The target was a Flavobacterium outer membrane protein with a beta-barrel domain. Its site spanned several strands, rich in hydrophobic side chains, and the more polar loops beside them.

Target sequence, possibly one domain of the full protein: MRKLFFLLLFVFSLTKVHSQEIYLQTGKNFTNYDYKSDNSSAPSLQAGSGNFYEIGYIMTLNNEKLKYAIGLGLNEYNAIGGSVVNSYSWNTQYLGIQNTFSVAFVKAKGFEGTAHAGLGMSTLIYGKQNLNGQYLDLASQKEFSGFWVAPRLGIQASYNIENDIFLSLGYGYAKSFNLTNSTTEKLSFNTNQIQFGLHFMFK

Starting design, an 85-residue minibinder: MSALTILKLALILIIMHSIFKLIGHEDELEFYAKNSENKLHREKAEELRGLIGETKDIIKTNSEIRPGVIAAPKAEKAAKAAKNN

Folding the sequences together gives this model.
């Protein structure tokens, strides 16, 4: 731990920050849950939709093409399902920190297209299962609670609307894994995320 | 930041948030309508139709606000009419 910490501090000290942004981002999560029990897979729940909200900080590094972002995010991951006799849903909210690296692949006056890759780290702060009107608190369920990690990939287009104000539209795909779950019952989920952001640039 | 810029950003945020809500509600309505033999699904579909209507009303109301349109100089026309010969 100590050696890794000092290495990270040294590597970070070698980077040069050219510009900075504060961003606000919102949009939709379309989430598919994958639940496994006793080495068998149950059919996944059908995708539902949830909102997300994120606020953070972006540093443009080195050559103005590479960016690093750190953000605080609240994500709703909802799923729905049912049959003639059953109606069920999962509604969850995860609070976490998003770490994202972005690379510009097109730049023009007032426009920028980027590809991004990142890692989210989060924990469940709210969760309800509804089965035919009966509720179960998911925050008490080991499969949902604990520490979660989510690699994310995506693309973003940004548009200058005022001097130092940008709008962004983006898409991201993430797979979320519970790192604290037991080996007998495993929950993971994937999310398609549509993103809309406001960025305030400063130096 | 000018008051006009703040109004534009607020309108953009409201409209985009409402569009995302509409996308989500329409997607869920499609599921519940397809699986309508379940009474709870029919009830949820009706609730979603109401929410979709409300969301469309919000988008319509906010898209009718024109931040760059200042009510015509009715006062200017009146001032010209009040100018004597």
């Amino acid at each position: 731990m100590r050696k890794l910490f000092f290495l990270l501090l040294f590597v970070f000290s070698l980077t040069k920050v050219h510009s900075q942004e504060i961003y606000l981002q919102t949009g939709k999560n379309f989430t598919n849950y994958d639940y496994k029990s006793d080495n068998s897979s149950a059919p996944s729940l059908q995708a539902g939709s949830g909102n997300f909200y994120e606020i953070g900080y972006i540093m443009t590094l080195n050559n103005e093409k590479l960016k690093y972002a750190i953000g605080l995010g609240l994500n709703e991951y909802n799923a729905i399902g049912g049959s003639v006799v059953n109606s069920y849903s999962w509604n969850t909210q995860y609070l976490g920190i998003q770490n994202t690296f972005s690379v510009a692949f097109v730049k023009a006056k007032g426009f920028e297209g980027t590809a991004h890759a990142g890692l989210g780290m989060s924990t469940l702060i709210y969760g309800k299962q509804n089965l035919n009107g009966q509720y179960l608190d998911l925050a008490s369920q080991k499969e949902f609670s604990g520490f979660w990690v989510a690699p994310r990939l995506g693309i973003q287009a940004s548009y200058n609307i005022e001097n130092d104000i940008f709008l962004s539209l983006g898409y991201g795909y993430a797979k979320s894994f519970n790192l604290t779950n037991s080996t007998t019952e495993k929950l993971s989920f994937n999310t398609n995320q549509i993103q809309f952001g406001l960025h305030f640039m400063f130096k | 930041m000018s008051a006009l810029t703040i109004l534009k950003l607020a309108l953009i945020l409201i409209i985009m948030h409402s569009i995302f809500k509409l996308i989500g509600h329409e997607d869920e309505l499609e599921f519940y309508a397809k699986n309508s033999e379940n009474k709870l699904h029919r009830e949820k579909a009706e609730e979603l139709r109401g929410l979709i209507g409300e969301t469309k009303d919000i988008i319509k109301t906010n898209s009718e606000i024109r931040p760059g349109v200042i009510a015509a100089p009715k006062a200017e026309k009146a001032a010209k009419a009040a100018k004597n010969n």

The binder's first helix lay across the strands, while its connecting loop and the start of its second helix met the target around Gly82 to Ser87. Each round altered the template, meaning the best design so far. All structures and binding effects here were computed and would need confirming by experiment.

Round 1 tried H41N in the second helix, where the binder's His41 rested against target Gly82 and hydrogen-bonded to Ser87. Binding dropped sharply, per the model. The variant had no reliable bound arrangement. Asparagine can form hydrogen bonds too, but it probably lacked the reach and flat packing surface of the ring.

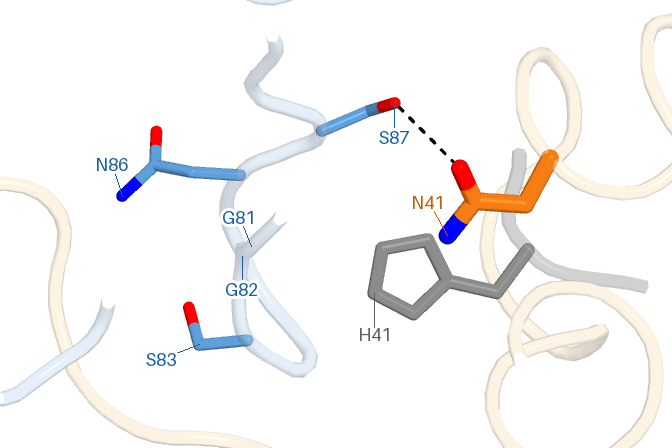
H41N is shown with the old side chain in gray, the new one in orange, and target residues including Gly82 and Ser87 in blue. Throughout, dashed lines are the polar contacts of just the one model drawn; the text goes by what most predictions agree on, which may be fewer bonds.

Round 2 replaced the same histidine, with its contacts to target Gly82 and Ser87, by arginine. The H41R variant was predicted to bind far less tightly than the template, and could not be placed with confidence. With both a smaller and a longer polar residue faring badly, histidine's particular shape seemed to matter.

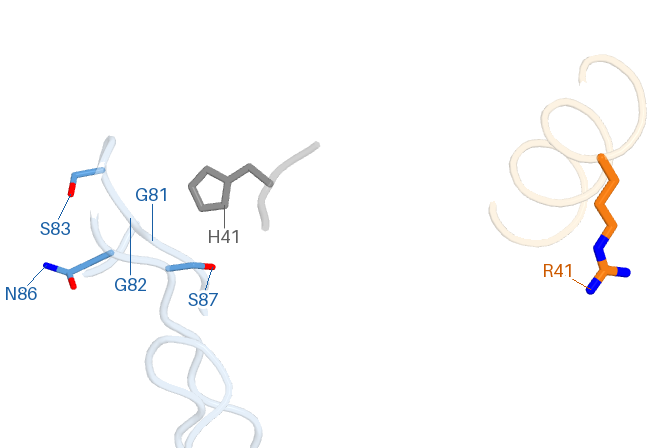
H41R is overlaid on the template's pose beside target Gly82, Ser83 and Ser87.

In round 3 the binder was altered by E28R+L40K. Its Glu28, in the first helix, had only grazed target Ser49 and Ile80, while its Leu40, in the second, lay against Ser87 and Asn132. The modelled grip loosened greatly. No dependable complex emerged, and this pair alone could not show which new positive side chain was responsible.

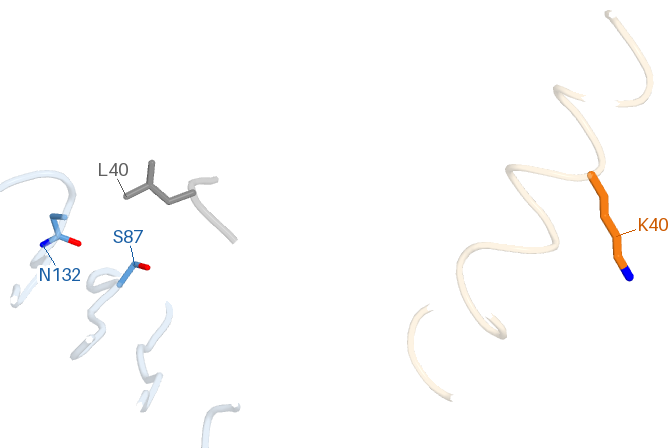
L40K is overlaid on the template's pose beside target Ser87 and Asn132.

Round 4 tried K21D, at a first-helix lysine with no lasting target contact. Predicted binding rose, and the variant became the template. The new Asp21 formed a salt bridge with target Lys28, so the likely benefit was an opposite charge where a like one had been. The binder's His17 also settled against target Gly27 and Lys28, hydrogen-bonding to the Gly27 backbone, while its Ile12 lost contact with target Phe196 and its Phe20 with Gly27.

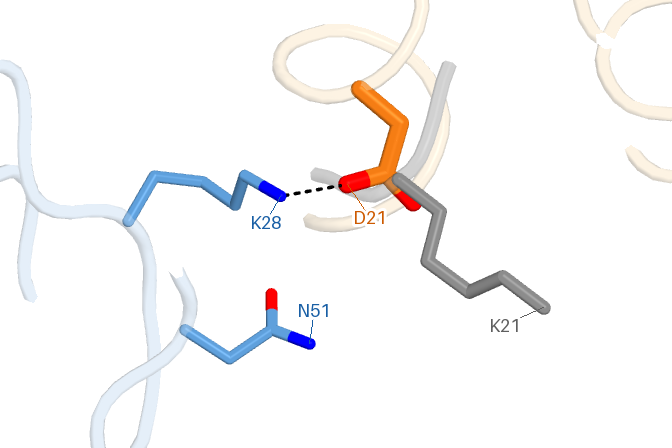
K21D is shown with target Lys28 and Asn51.

Round 5 made T5H+H17E in the first helix. The binder's Thr5 had touched and hydrogen-bonded to target Glu162, and its His17 had held the contacts with Gly27 and Lys28 just described. The variant was expected to bind much more weakly than the template, and its placement was uncertain. Glutamate may have replaced the ring poorly, or histidine may have been too bulky at position 5, but the effects were not separable.

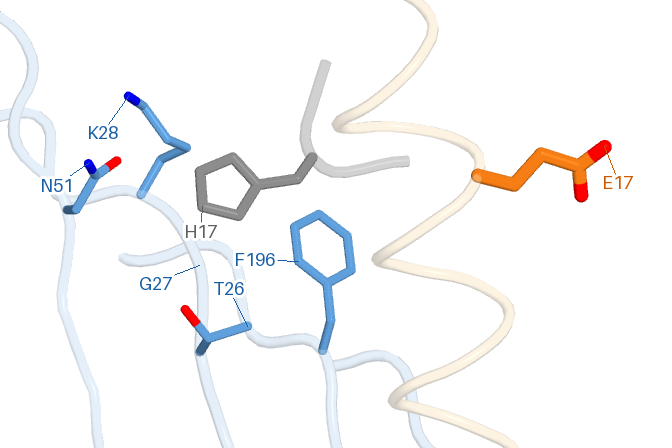
H17E is overlaid on the template's pose near target Thr26, Gly27 and Lys28.

Round 6 altered the binder by L13W, at a first-helix leucine that touched target Leu198. The computed grip tightened, and the substitution was carried forward. Trp13 kept that contact and spread over target Leu24, Gln25, Thr26 and Phe196, suggesting that the broad indole covered strand surface that leucine could not reach. Nearby, the binder's Leu9 shifted from target Ile161 to Ile165 and Phe200, its Ile12 picked up Leu167, and its His17 let go of Gly27.

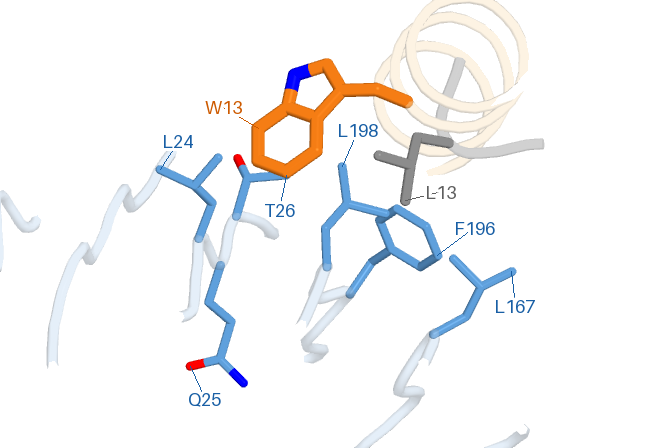
L13W is shown with target Leu24, Gln25, Thr26, Phe196 and Leu198.

Round 7 tried F31N late in the first helix, where the binder's Phe31 sat against target Gln46, Ile80 and Gly81. Binding fell steeply in the model, leaving no trustworthy structure to inspect. A small polar amide probably could not cover the isoleucine and the flat glycine surface as the phenyl ring had.

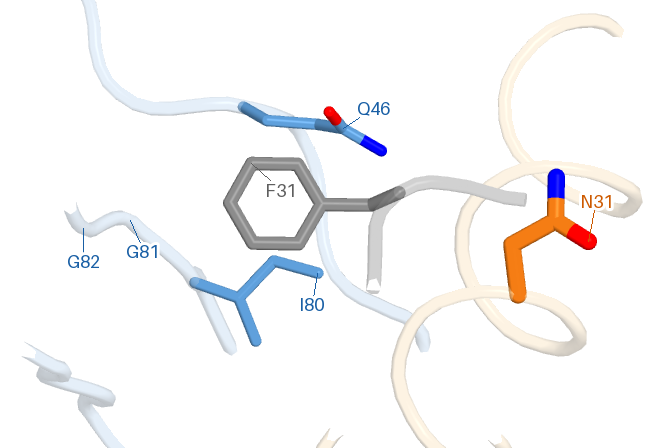
F31N is overlaid on the template's pose beside target Gln46, Ile80 and Gly81.

Round 8 put N38I into the binder's connecting loop. Asn38 had hydrogen-bonded to the target backbone at Ser83, Val84 and Asn86, and also leaned on Val84. The variant was predicted to bind far more weakly than the template, with no convincing position on the target. Isoleucine's side chain cannot hydrogen-bond, so it likely left those backbone groups without a partner.

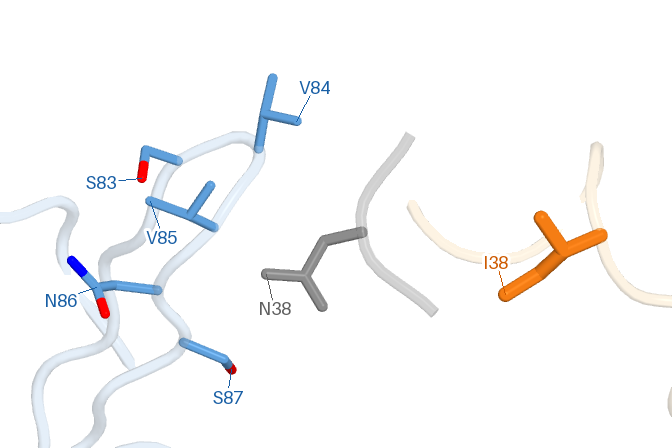
N38I is overlaid on the template's pose along target Ser83 to Ser87.

In round 9 the substitution was D27H, at a first-helix aspartate that only brushed target Phe30, Gln46 and Ala47. The predicted grip tightened, making this the new template. His27 nestled against target Phe30 and Gly48 and hydrogen-bonded to the Ala47 backbone, while the binder's Glu28 gained contact with Gly48. A polar ring plausibly suited a spot offering both an aromatic neighbour and accessible backbone.

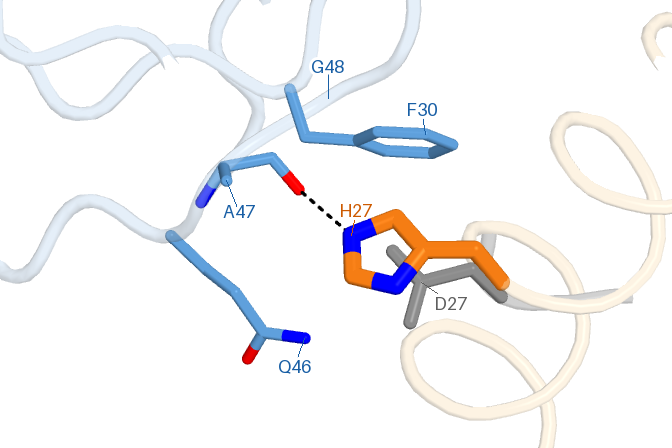
D27H is shown with target Phe30, Gln46, Ala47 and Gly48.

Round 10 tried R66L+P73D in the second helix, where neither old residue had consistently touched the target. Binding rose, per the model, and both substitutions were kept. Leu66 still made no stable contact, and Asp73 sat near target Glu162, normally an unfavorable pairing of charges. However, the binder's Lys77 gained a salt bridge to Glu162 and its Glu28 met Ser49, while its Thr5 left Glu162 and its Phe20 left Lys28. Removing proline may have regularized the helix, but the contacts gave no clear explanation and neither substitution was tested alone.

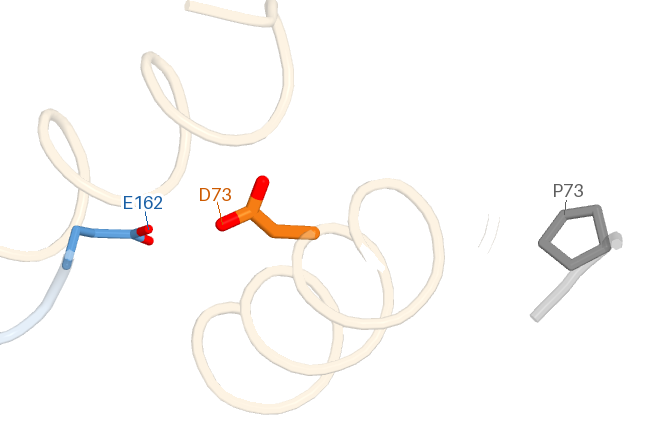
P73D is shown near target Glu162, with the old binder overlaid on the new pose.

Round 11 made E28D+L40K. By then the binder's Glu28 touched target Gly48, Ser49 and Ile80 and hydrogen-bonded to the Ser49 backbone, while its Leu40 still met Ser87 and Asn132. The variant was expected to bind about as well as the template, which stayed unchanged. Asp28 packed less broadly but kept Ile80 and the backbone bond, and both it and the backbone of binder Gly24 gained hydrogen bonds to Ser49. Lys40 touched only Ser87. This tolerance of lysine cast suspicion on E28R in round 3, although the template had changed since.

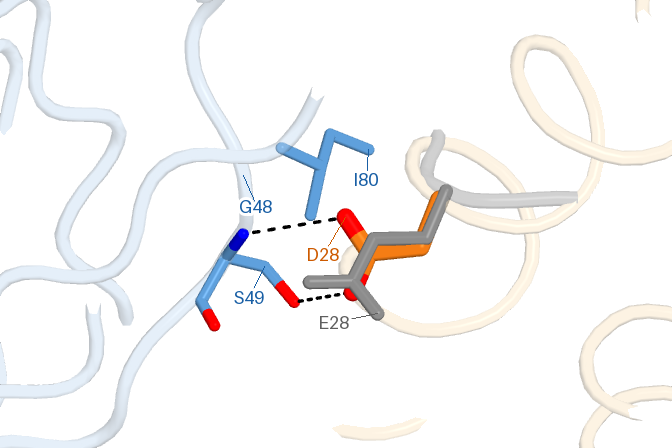
E28D is shown with target Gly48, Ser49 and Ile80.

Round 12 altered the binder by E28D alone, shortening the glutamate that lay against target Gly48, Ser49 and Ile80. The modelled grip stayed about as it was, and the substitution was not adopted. The added bonds to Ser49 reappeared, while the binder's His27 traded its hydrogen bond to target Ala47 for simple packing. Gains and losses apparently cancelled, and comparison with round 11 suggested that L40K had made little difference there.

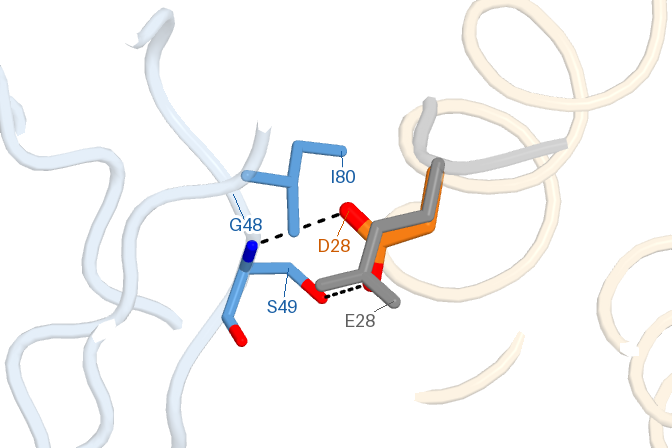
E28D is shown beside target Gly48, Ser49 and Ile80.

Round 13 tried L9F+E37D. The binder's Leu9, in the first helix, had touched target Ile165, Leu198 and Phe200, and its loop residue Glu37 had rested on Val84. Predicted binding held roughly steady, so the template was retained. Phe9 kept Ile165 and Leu198 but exchanged Phe200 for Ile161 and Glu162, and the binder's Ile12 lost Leu167. Asp37 still reached Val84. The larger ring seemed to redistribute packing without improving it.

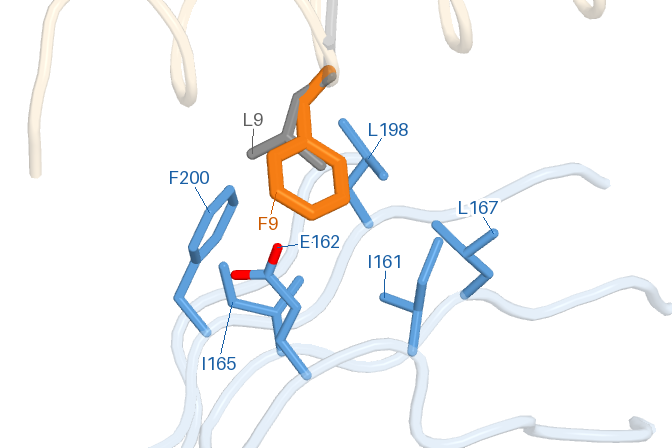
L9F is shown with target Ile161, Glu162, Ile165, Leu198 and Phe200.

Round 14 made L40I, at the binder leucine lying against target Ser87 and Asn132. The variant was predicted to bind about as tightly as the template and was not carried forward. Ile40 touched the same residues, consistent with a position fairly indifferent to side-chain shape.

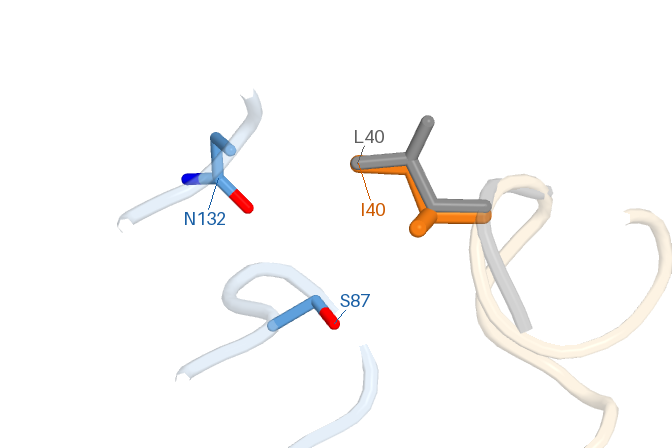
L40I is shown with target Ser87 and Asn132.

In round 15 the binder was altered by I23F+K44S. Its Ile23, in the first helix, touched target Ile194, while its Lys44, in the second, had lost its original hydrogen bond to Ser87 and had no regular partner. The computed grip loosened drastically, and no reliable complex was obtained. Crowding by the phenyl ring was one possibility, and weakening of the helix by serine another, but neither was isolated.

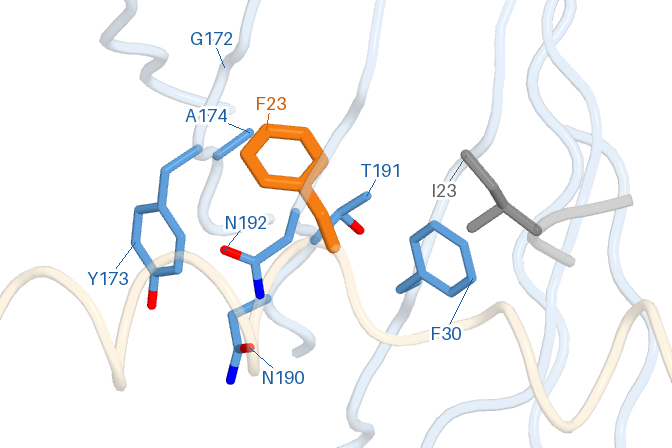
I23F is overlaid on the template's pose near target Phe30, Tyr173 and Asn192.

Round 16 tried E28D+E37D, shortening the binder glutamate at target Gly48, Ser49 and Ile80 together with the one at Val84. Binding held about level, per the model, and the template stood. The contact changes of round 12 recurred, and Asp37 stayed on Val84, so either acid appeared to serve at both positions.

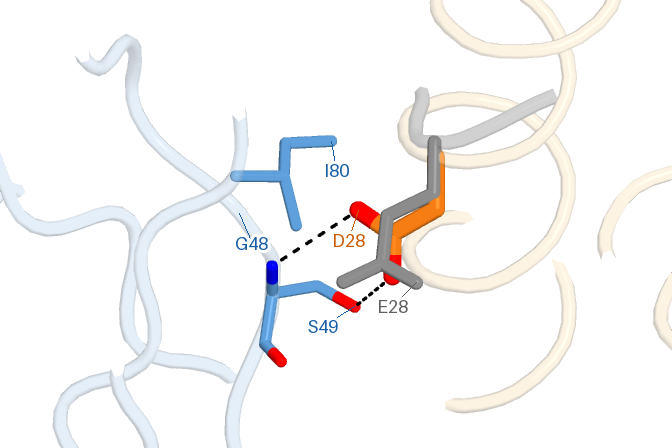
E28D is shown next to target Gly48, Ser49 and Ile80.

The best design overall was the template from round 10, carrying L13W+K21D+D27H+R66L+P73D. It was predicted to bind far better than the start, with a confidently modelled interface.

Its sequence: MSALTILKLALIWIIMHSIFDLIGHEHELEFYAKNSENKLHREKAEELRGLIGETKDIIKTNSEILPGVIAADKAEKAAKAAKNN

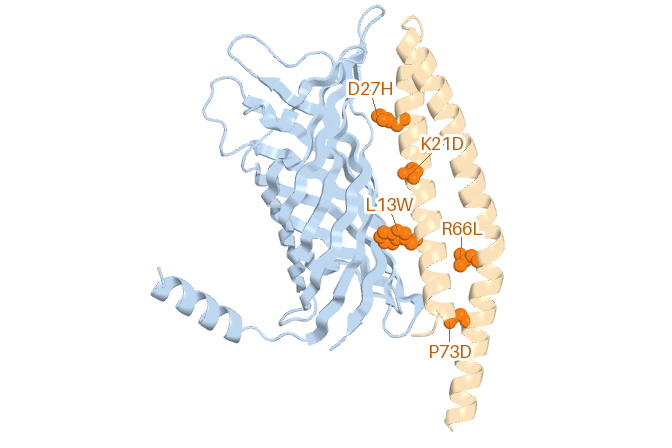
The whole final complex is shown with the target in pale blue, the binder in pale orange, and side chains differing from the start as orange spheres.

For this target, the predictions favored a hydrophobic helix face, made of binder Leu9, Ile12, Trp13, Met16, Phe20 and Ile23, over the strands around target Ile194, Phe196 and Leu198, with a broad aromatic at position 13. They also favored an acid at binder position 21 facing target Lys28, histidine at 27 beside target Phe30 and Ala47, and phenylalanine at 31 over target Ile80 and Gly81. Along target Gly82 to Ser87, they preferred the hydrogen bonding of binder Asn38 and His41. Binder Lys8 and Lys77 paired with target Glu162, while Leu66 and Asp73 were supported only as a pair.

Binder positions 9, 37 and 40 tolerated the alternatives tried on the best design, and position 28 took either acid. The predictions argued against shrinking Phe31 to a small polar residue, making Asn38 hydrophobic, or exchanging His41 for asparagine or arginine. They also disfavored E28R+L40K, T5H+H17E and I23F+K44S, each as a combination.